Side-chain edits in a minibinder against a DMP19 domain protein

The target is a DNA mimic protein DMP19 C-terminal domain-containing protein from Lipacirellulaceae, modelled with this sequence: MKVVRVQQCVLMLCLVAGGCRDSEPAVRMNWDGLWDKYHAVGYEGMEPPELLWLNTRAFIDSVNNGGVVSFFYNSGADHYSDTIVALSELKATVAVEKLRAVGDLFGSKVPSDLGGRNDIINSWDNQGREAKVCDSSDSELYDYFPELEKLLEAYLISHDFDPDYGF

The starting design is a 70-residue minibinder: MLFIAARFVMFRFRKFKRGILDPEEEREIAEFLKSLSPEEIKRLLEALKDRVDADEAEELEEFIAELLER

Backbone model:
Amino acid sequence: MKVVRVQQCVLMLCLVAGGCRDSEPAVRMNWDGLWDKYHAVGYEGMEPPELLWLNTRAFIDSVNNGGVVSFFYNSGADHYSDTIVALSELKATVAVEKLRAVGDLFGSKVPSDLGGRNDIINSWDNQGREAKVCDSSDSELYDYFPELEKLLEAYLISHDFDPDYGF
Amino acid sequence: MLFIAARFVMFRFRKFKRGILDPEEEREIAEFLKSLSPEEIKRLLEALKDRVDADEAEELEEFIAELLER
Repeated sequence: MKVVRVQQCVLMLCLVAGGCRDSEPAVRMNWDGLWDKYHAVGYEGMEPPELLWLNTRAFIDSVNNGGVVSFFYNSGADHYSDTIVALSELKATVAVEKLRAVGDLFGSKVPSDLGGRNDIINSWDNQGREAKVCDSSDSELYDYFPELEKLLEAYLISHDFDPDYGF
Repeated sequence: MLFIAARFVMFRFRKFKRGILDPEEEREIAEFLKSLSPEEIKRLLEALKDRVDADEAEELEEFIAELLER
């Protein structure tokens, strides 16, 4: 009985007569399902592979929209340490190296709060060392991102997720 | 502020040149630029010109000028 294997599909199929019935592997979690779970249980309620997905995607999207510094300028870097762990789990060595290179510009610790990170970034000079590190990291990350997307996709498939982002 | 602003503008300029800057992104960058004083715009342009060649610098100035007129 394919009808019972997916709770959301079962609700839709209840509007369709008749053939609803039995059992099958659960529908693989896709991006919408991941976000639905996140909203229901919060960050601390997520499983490690789910957090890897959230944190890695937040990193990639931030870099693509404003460079690596924008990851730190936005809320994604509230989870900086978890993002390093996620990229390390993927064996995305270049991404780990470049994210850390910029994270180290904050000193011994990346501030956990958005305002603290923004105050530090706002003090940086476009002619200074911080700019050179950020620019070098961005250049290397853009070249690396096709590989990182492959590593993420393979990881998601290996954990029985649906990596098709339709978004 | 100048550090992040330069990168914010540069990324939008790169998207614009590739034809992939969407209307919401364009509105957001125009509003940001309009919030800056003339002196702030001057400093931003100086920072951005160090990051591009002369041909791109001219295109970048035109990009910013057009956004400010909207």

The site on the target comprises a stretch from Val63 to Tyr73, a loop from Trp124 to Gln127, and helical residues on either side of that loop, including Ile121, Asp135 and Tyr142. The starting binder meets it mainly through helix 1. Binder Phe3 lies among target Val69, Trp124, Asp125, Asn126, Glu130, Ala131 and Cys134, and binder Ile4 rests on target Val69 and Tyr73. Binder Arg7 links target Asn126 and Asp135, while binder Phe11 and Arg12 sit around target Asn65. Helix 3 adds contacts through binder Ala47, Asp50 and Arg51.

Structures and outcomes are computed, not measured, with binding changes reflecting how a predictive model rates each variant's interface. Each trial is made on and compared with the best design so far, called the reference.

Trial 1 changes binder phenylalanine 8 to methionine and arginine 51 to lysine, which together are expected to enhance affinity. Phe8 has no consistent partner, whereas Met8 grazes target Asn65. Lys51 keeps the positive charge and the salt bridge to target Asp135, and binder Phe11 gains contact with target Asp138. Neither edit can be credited separately, and both enter the reference.

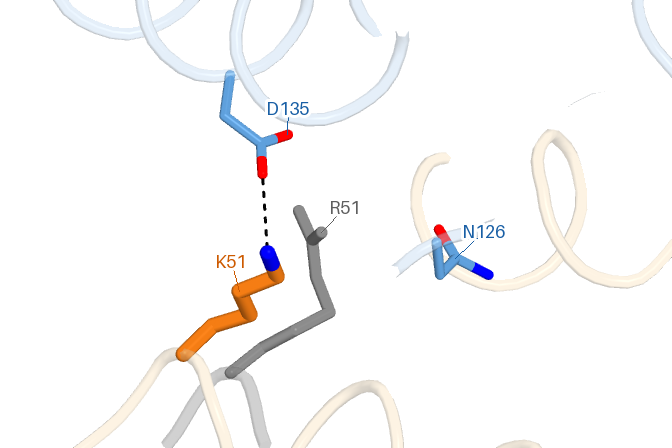
Binder arginine 51 to lysine beside target Asn126 and Asp135, with the old side chain gray, the new one orange and target residues blue. Only one of the repeated predictions is pictured each time, with dashes for its possible hydrogen bonds; the discussion ignores those that don't recur across predictions.

In trial 2, binder isoleucine 4 to leucine and phenylalanine 11 to serine leave expected affinity about the same. Leu4 stays against target Ser70 and Tyr73 but loses Val69. Ser11 replaces the ring's packing around target Asn64 to Gly67 and Asp138 with hydrogen bonds to the backbone of Asn64 and Asn65. Binder Phe3 also gains target Ile121, while binder Lys15 loses its bond to target Asn65. These gains and losses may offset each other, and the reference is unchanged.

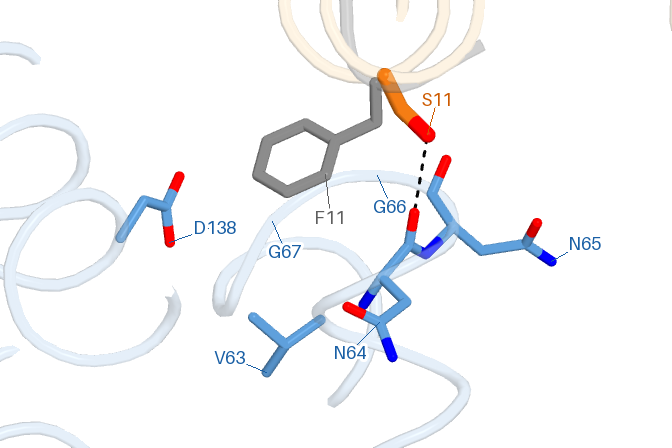
Binder phenylalanine 11 to serine, with target Val63 to Gly67 and Asp138.

Trial 3 pairs binder phenylalanine 3 to valine with lysine 15 to tyrosine and is expected to reduce affinity greatly. The variant cannot be placed reliably on the target, so its contacts are unknown. Valine is probably too short to fill the ring's place between target Val69, Trp124 and Cys134, although replacing Lys15, which bonds to target Asn65, may also contribute. Both edits are dropped.

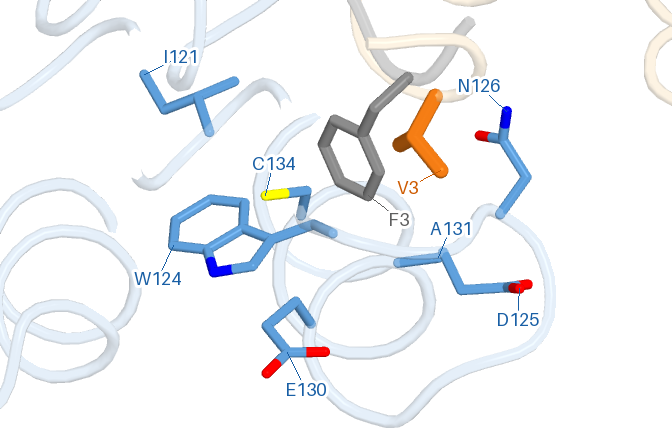
Binder phenylalanine 3 to valine, overlaid on the earlier pose, with target residues including Trp124, Asn126 and Cys134.

Trial 4 changes only binder phenylalanine 3 to leucine, and this too is expected to reduce affinity greatly. Again no dependable binding arrangement emerges. Because leucine is also hydrophobic, the result suggests that this pocket needs the size and flat shape of the phenyl ring. Phe3 stays.

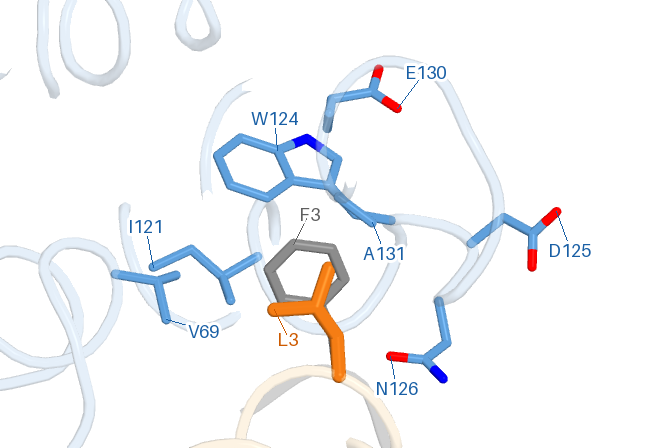
Binder phenylalanine 3 to leucine, among target residues including Val69, Ile121, Trp124 and Ala131.

Binder methionine 1 to phenylalanine, in trial 5, is expected to reduce affinity. Either residue, just ahead of helix 1, only brushes target Asn122. The losses occur elsewhere: binder Arg12 gives up its hydrogen bond to the backbone of target Asn65, and binder Ala47 leaves target Asn126. The rigid ring may shift how the binder sits, and it is not adopted.

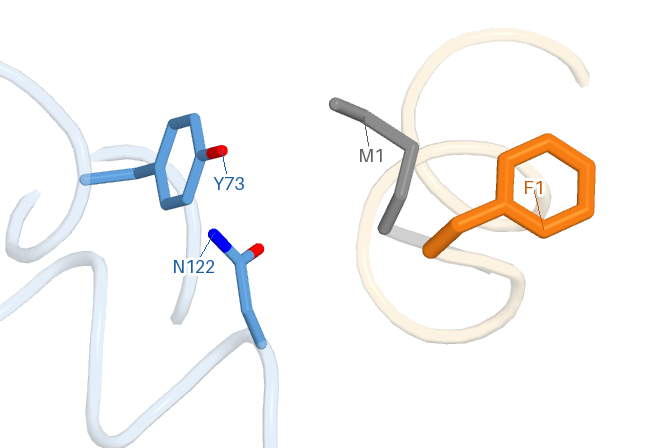
Binder methionine 1 to phenylalanine, near target Tyr73 and Asn122.

Trial 6 combines binder isoleucine 4 to threonine with glutamate 28 to asparagine, for a large expected reduction in affinity. The variant's position on the target is uncertain. In the reference, Ile4 covers target Val69, Ser70 and Tyr73, while Glu28 in helix 2 has no stable target contact. Putting a smaller, polar residue on that largely hydrophobic patch is the likelier cause, though the trial does not isolate it. Neither edit is kept.

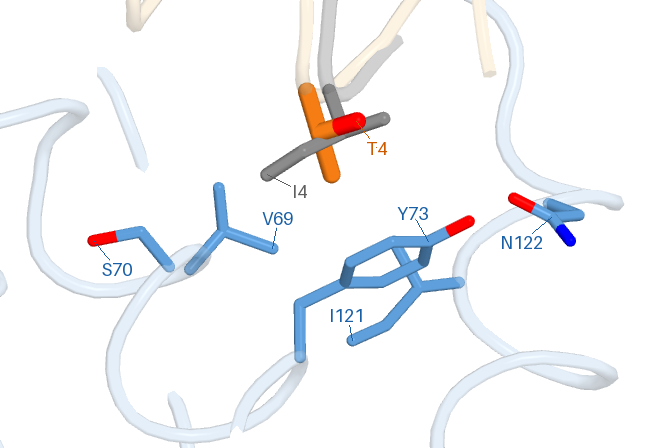
Binder isoleucine 4 to threonine, with target Val69, Ser70, Tyr73, Ile121 and Asn122.

In trial 7, binder leucine 2 to phenylalanine is expected to reduce affinity. Both residues bond to target Asn126 through their own backbone, so the larger side chain adds no evident interaction. Binder Ala47 meanwhile loses contact with the same asparagine, which may contribute to the decline. The reference keeps Leu2.

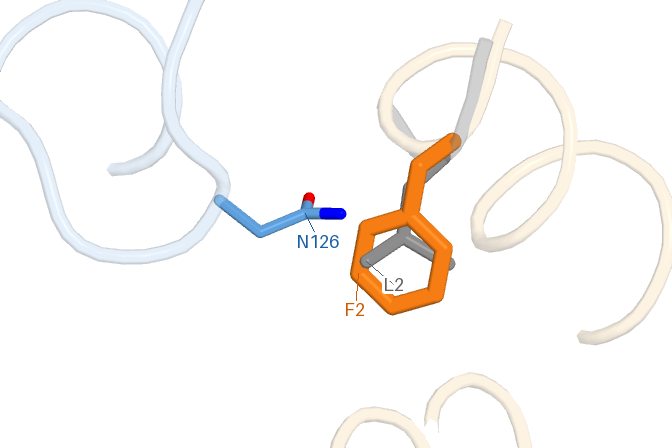
Binder leucine 2 to phenylalanine, beside target Asn126.

Trial 8, binder leucine 2 to isoleucine, is also expected to reduce affinity. The backbone hydrogen bond to target Asn126 survives, and the contacts do not explain the result. Isoleucine branches close to the backbone and may suit the start of the helix less well. The edit is set aside.

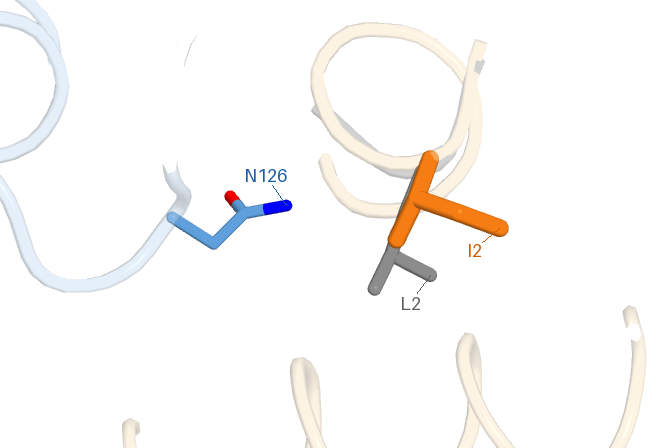
Binder leucine 2 to isoleucine, beside target Asn126.

Trial 9 changes binder phenylalanine 11 to arginine and is expected to enhance affinity. Where the ring lies across target Asn64 to Gly67 and Asp138, arginine hydrogen-bonds to Asn64 and rests against Tyr142. A long side chain with a hydrogen-donating tip plausibly suits this mixed polar and aromatic surface. Binder Phe3 also reaches target Ile121, and binder Arg12 engages target Asn65 more fully, although binder Lys15 loses its bond there. Arg11 joins the reference.

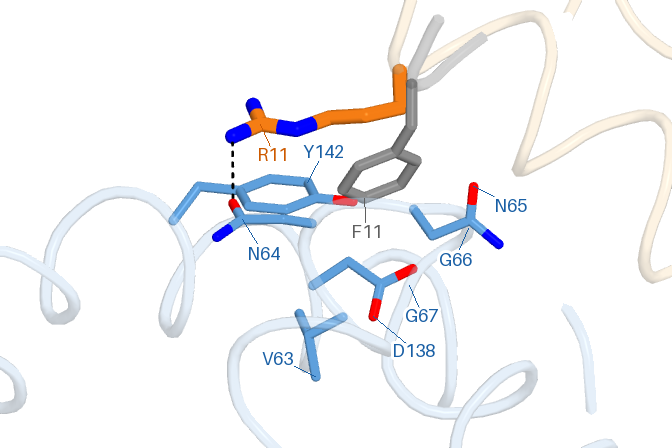
Binder phenylalanine 11 to arginine, with target Val63 to Gly67, Asp138 and Tyr142.

In trial 10, binder alanine 6 to valine and arginine 12 to glutamine are together expected to enhance affinity. Valine's extra bulk turns a marginal contact with target Asn126 into packing. Gln12 bonds to the backbone of both target Asn64 and Asn65, whereas Arg12 engages only Asn65. Binder Arg7 gains contact with target Val69, binder Arg11 with target Asn65, and binder Lys15 bonds to the backbone of target Asn64. These gains appear to outweigh the hydrogen bond from binder Leu2 and the packing from binder Ala47 that target Asn126 loses. Both edits are carried forward, with their separate shares unknown.

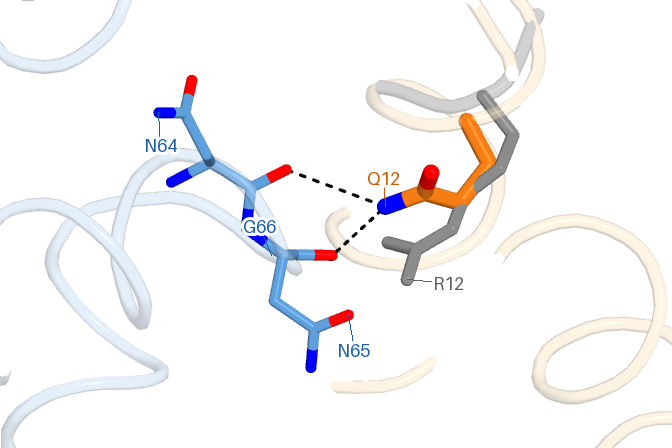
Binder arginine 12 to glutamine, with target Asn64, Asn65 and Gly66.

Trial 11, binder leucine 45 to isoleucine, leaves expected affinity essentially unchanged. This helix 3 position makes no lasting contact with the target before or after, consistent with a neutral exchange of similar side chains. The reference retains Leu45.

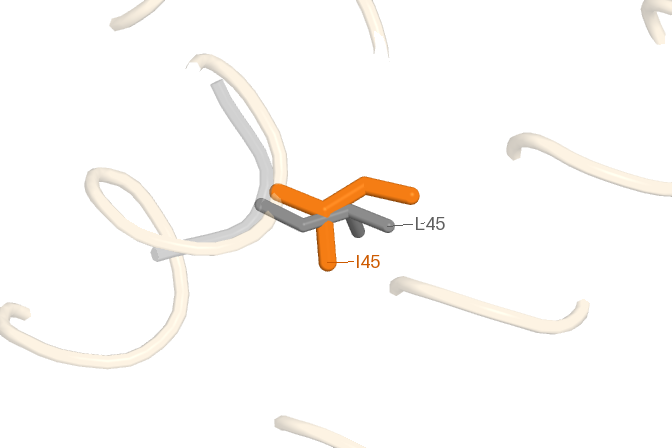
Binder leucine 45 to isoleucine, with no target residue near enough to be drawn.

Binder phenylalanine 3 to lysine and methionine 8 to phenylalanine, in trial 12, are expected to reduce affinity sharply. The model finds no trustworthy placement for the variant. Lysine would bring a charge into the partly hydrophobic pocket that Phe3 fills, which probably matters more than replacing Met8, a residue that only skims target Asn65 and Gly66. Neither edit is retained.

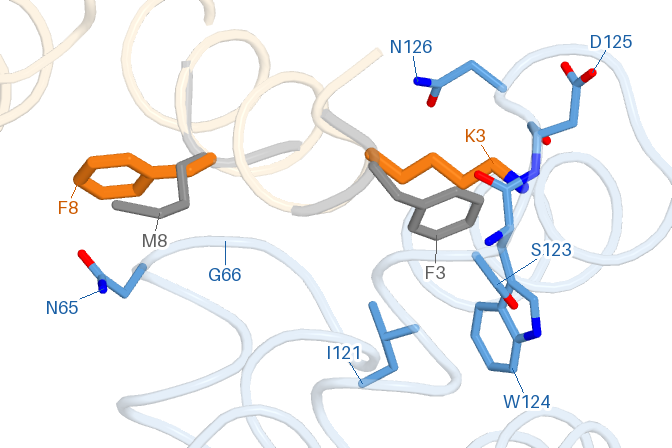
Binder phenylalanine 3 to lysine and methionine 8 to phenylalanine, overlaid on the earlier pose, with target residues including Asn65, Ile121 and Trp124.

Trial 13 changes binder leucine 2 to phenylalanine and arginine 11 to leucine, and the pair is expected to reduce affinity greatly. Phe2 makes fuller contact with target Asn126 than Leu2 does. Leu11 lies against target Asn64, Asn65, Gly66 and Tyr142, but its side chain cannot hydrogen-bond. Binder Gln12 also loses its bond to target Asn64, and binder Arg7 leaves target Val69. Packing seems a poor substitute for these polar links, though Phe2, unfavorable alone in trial 7, may share responsibility. The reference stands.

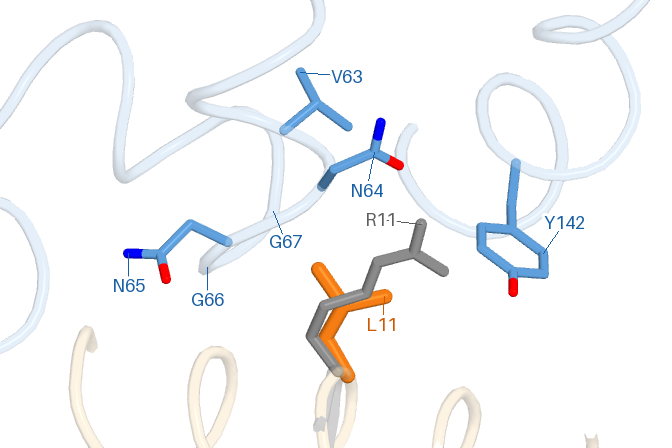
Binder arginine 11 to leucine, with the old binder overlaid on the new pose, near target Val63 to Gly67 and Tyr142.

In trial 14, binder phenylalanine 3 to serine and arginine 11 to serine bring a large expected reduction in affinity. The binder sits differently on the target. Ser3 bonds to the backbone of target Asn126 in place of the ring's extensive packing, and Ser11 keeps target Asn65 but exchanges Asn64 and Tyr142 for a bond to Asn74. The serines seem too small to hold the earlier arrangement, and both are discarded.

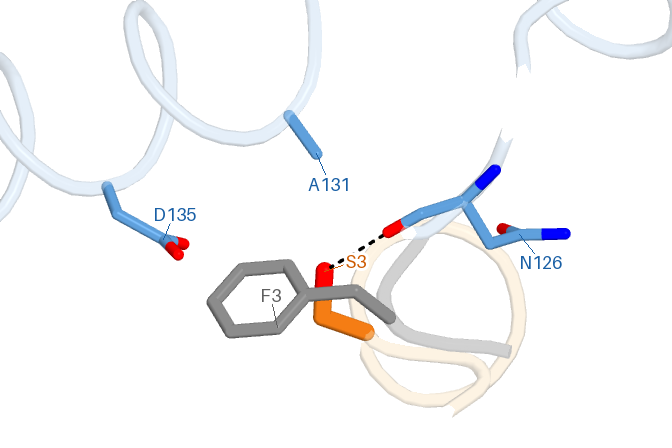
Binder phenylalanine 3 to serine, with the old binder overlaid on the new pose, near target Asn126, Ala131 and Asp135.

Trial 15 changes binder arginine 11 to glutamine, which is expected to reduce affinity. Gln11 still touches target Asn65 but lacks the bond to Asn64 and the contact with Tyr142, and binder Gln12 loses its own bond to target Asn64. Polarity alone therefore appears insufficient to match arginine, whose reach or charge may matter. Arg11 remains.

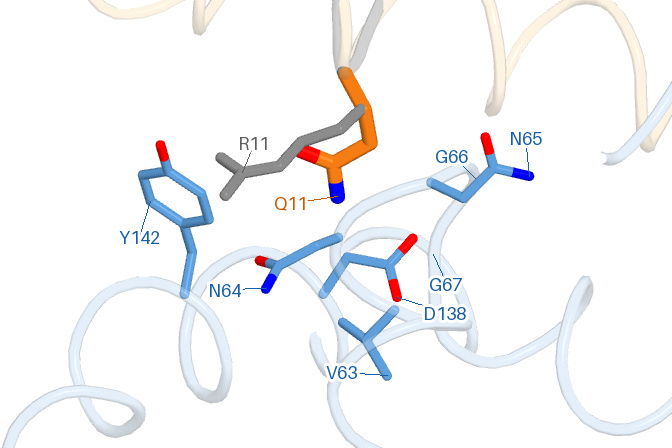
Binder arginine 11 to glutamine, with the old binder overlaid on the new pose, near target Val63 to Gly67, Asp138 and Tyr142.

Trial 16, binder phenylalanine 3 to tryptophan with valine 6 to alanine, is expected to reduce affinity greatly. No reliable complex is predicted. Tryptophan is aromatic but may be too bulky for the pocket, and alanine would give up valine's packing against target Asn126. The effects cannot be separated, and neither edit is adopted.

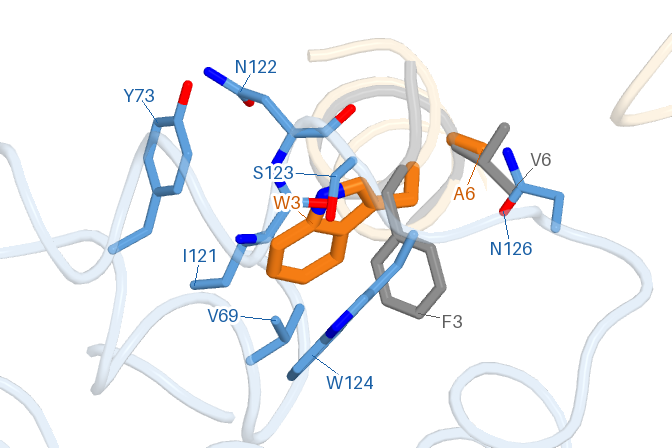
Binder phenylalanine 3 to tryptophan and valine 6 to alanine, overlaid on the earlier pose, with target residues including Val69, Trp124 and Asn126.

In trial 17, binder arginine 11 to glutamate and lysine 15 to asparagine are expected to reduce affinity sharply. Asn15 preserves the bond to the backbone of target Asn64. Glu11 lies on target Asn65 and Gly66, loses Asn64 and Tyr142, and places a negative charge near Asp138, so repulsion is a plausible contributor. Binder Phe3, Gln12 and Asp50 also lose their links to target Ile121, Asn64 and Gln127, respectively. Both edits are rejected.

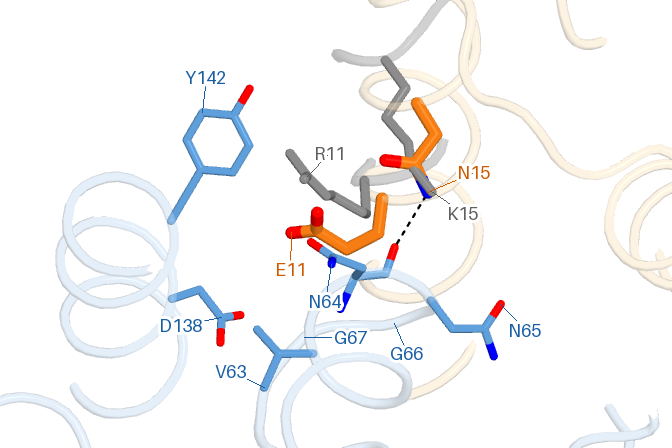
Binder arginine 11 to glutamate and lysine 15 to asparagine, with target Val63 to Gly67, Asp138 and Tyr142.

Trial 18 combines binder arginine 11 to glutamine with lysine 15 to arginine and is expected to reduce affinity. Gln11 bonds to the backbone of target Val63 and lies along Asn64 to Gly66, and Arg15 touches Asn64, but neither position now hydrogen-bonds to that asparagine. Binder Arg18 picks up target Tyr142, while binder Phe3 loses target Ile121. An arginine one helical turn away apparently does not replace Arg11, and the reference is kept.

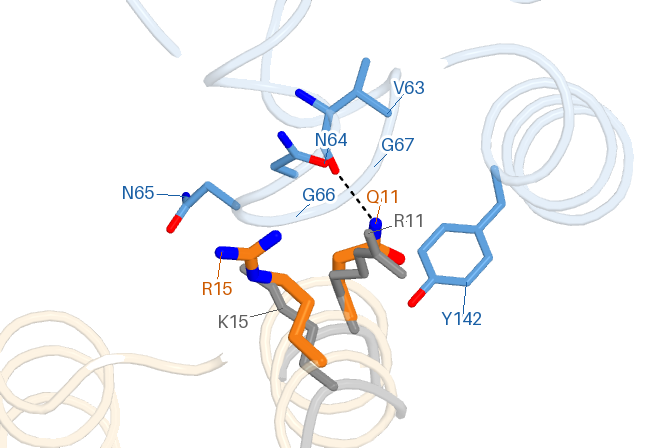
Binder arginine 11 to glutamine and lysine 15 to arginine, with target Val63 to Gly67 and Tyr142.

The best design is that of trial 10, which carries Val6, Met8, Arg11, Gln12 and Lys51 and has a far higher expected affinity than the start. Its sequence is: MLFIAVRMVMRQFRKFKRGILDPEEEREIAEFLKSLSPEEIKRLLEALKDKVDADEAEELEEFIAELLER

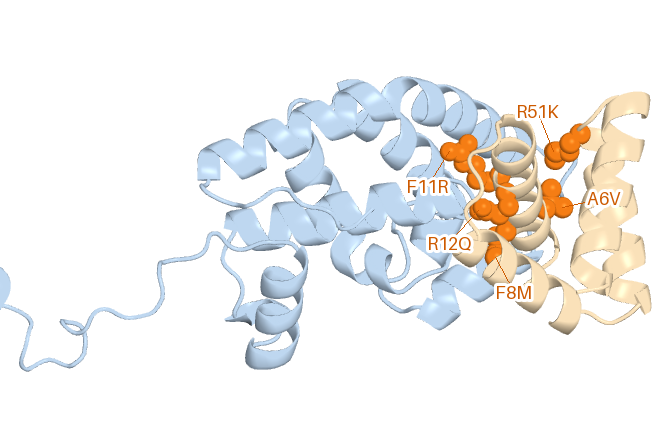
The whole final complex, with the target pale blue, the binder pale orange and side chains that differ from the start as orange spheres.

The predictions favor a binder whose first helix joins a hydrophobic anchor to a run of hydrogen-bond donors. The anchor is phenylalanine at binder position 3, seated among target Val69, Ile121, Trp124, Ala131 and Cys134. Beside it, the favored design has an aliphatic residue at position 4 against target Tyr73, valine at 6 against target Asn126, and arginine at 7, never varied, bridging target Asn126 and Asp135. Arginine is preferred at position 11, where it reaches target Asn64 and Tyr142, accompanied by binder Gln12 and Lys15 bonding to the target backbone around Asn64. On helix 3, binder Asp50 bonds to target Gln127 and a positive residue at 51 pairs with target Asp135. The predictions argue against replacing Phe3, against phenylalanine at position 1 or 2 and isoleucine at 2, and against trading Arg11 for a neutral residue. On the evidence of paired edits, they also disfavor a small polar residue at position 4 and a negative charge at 11, near target Asp138.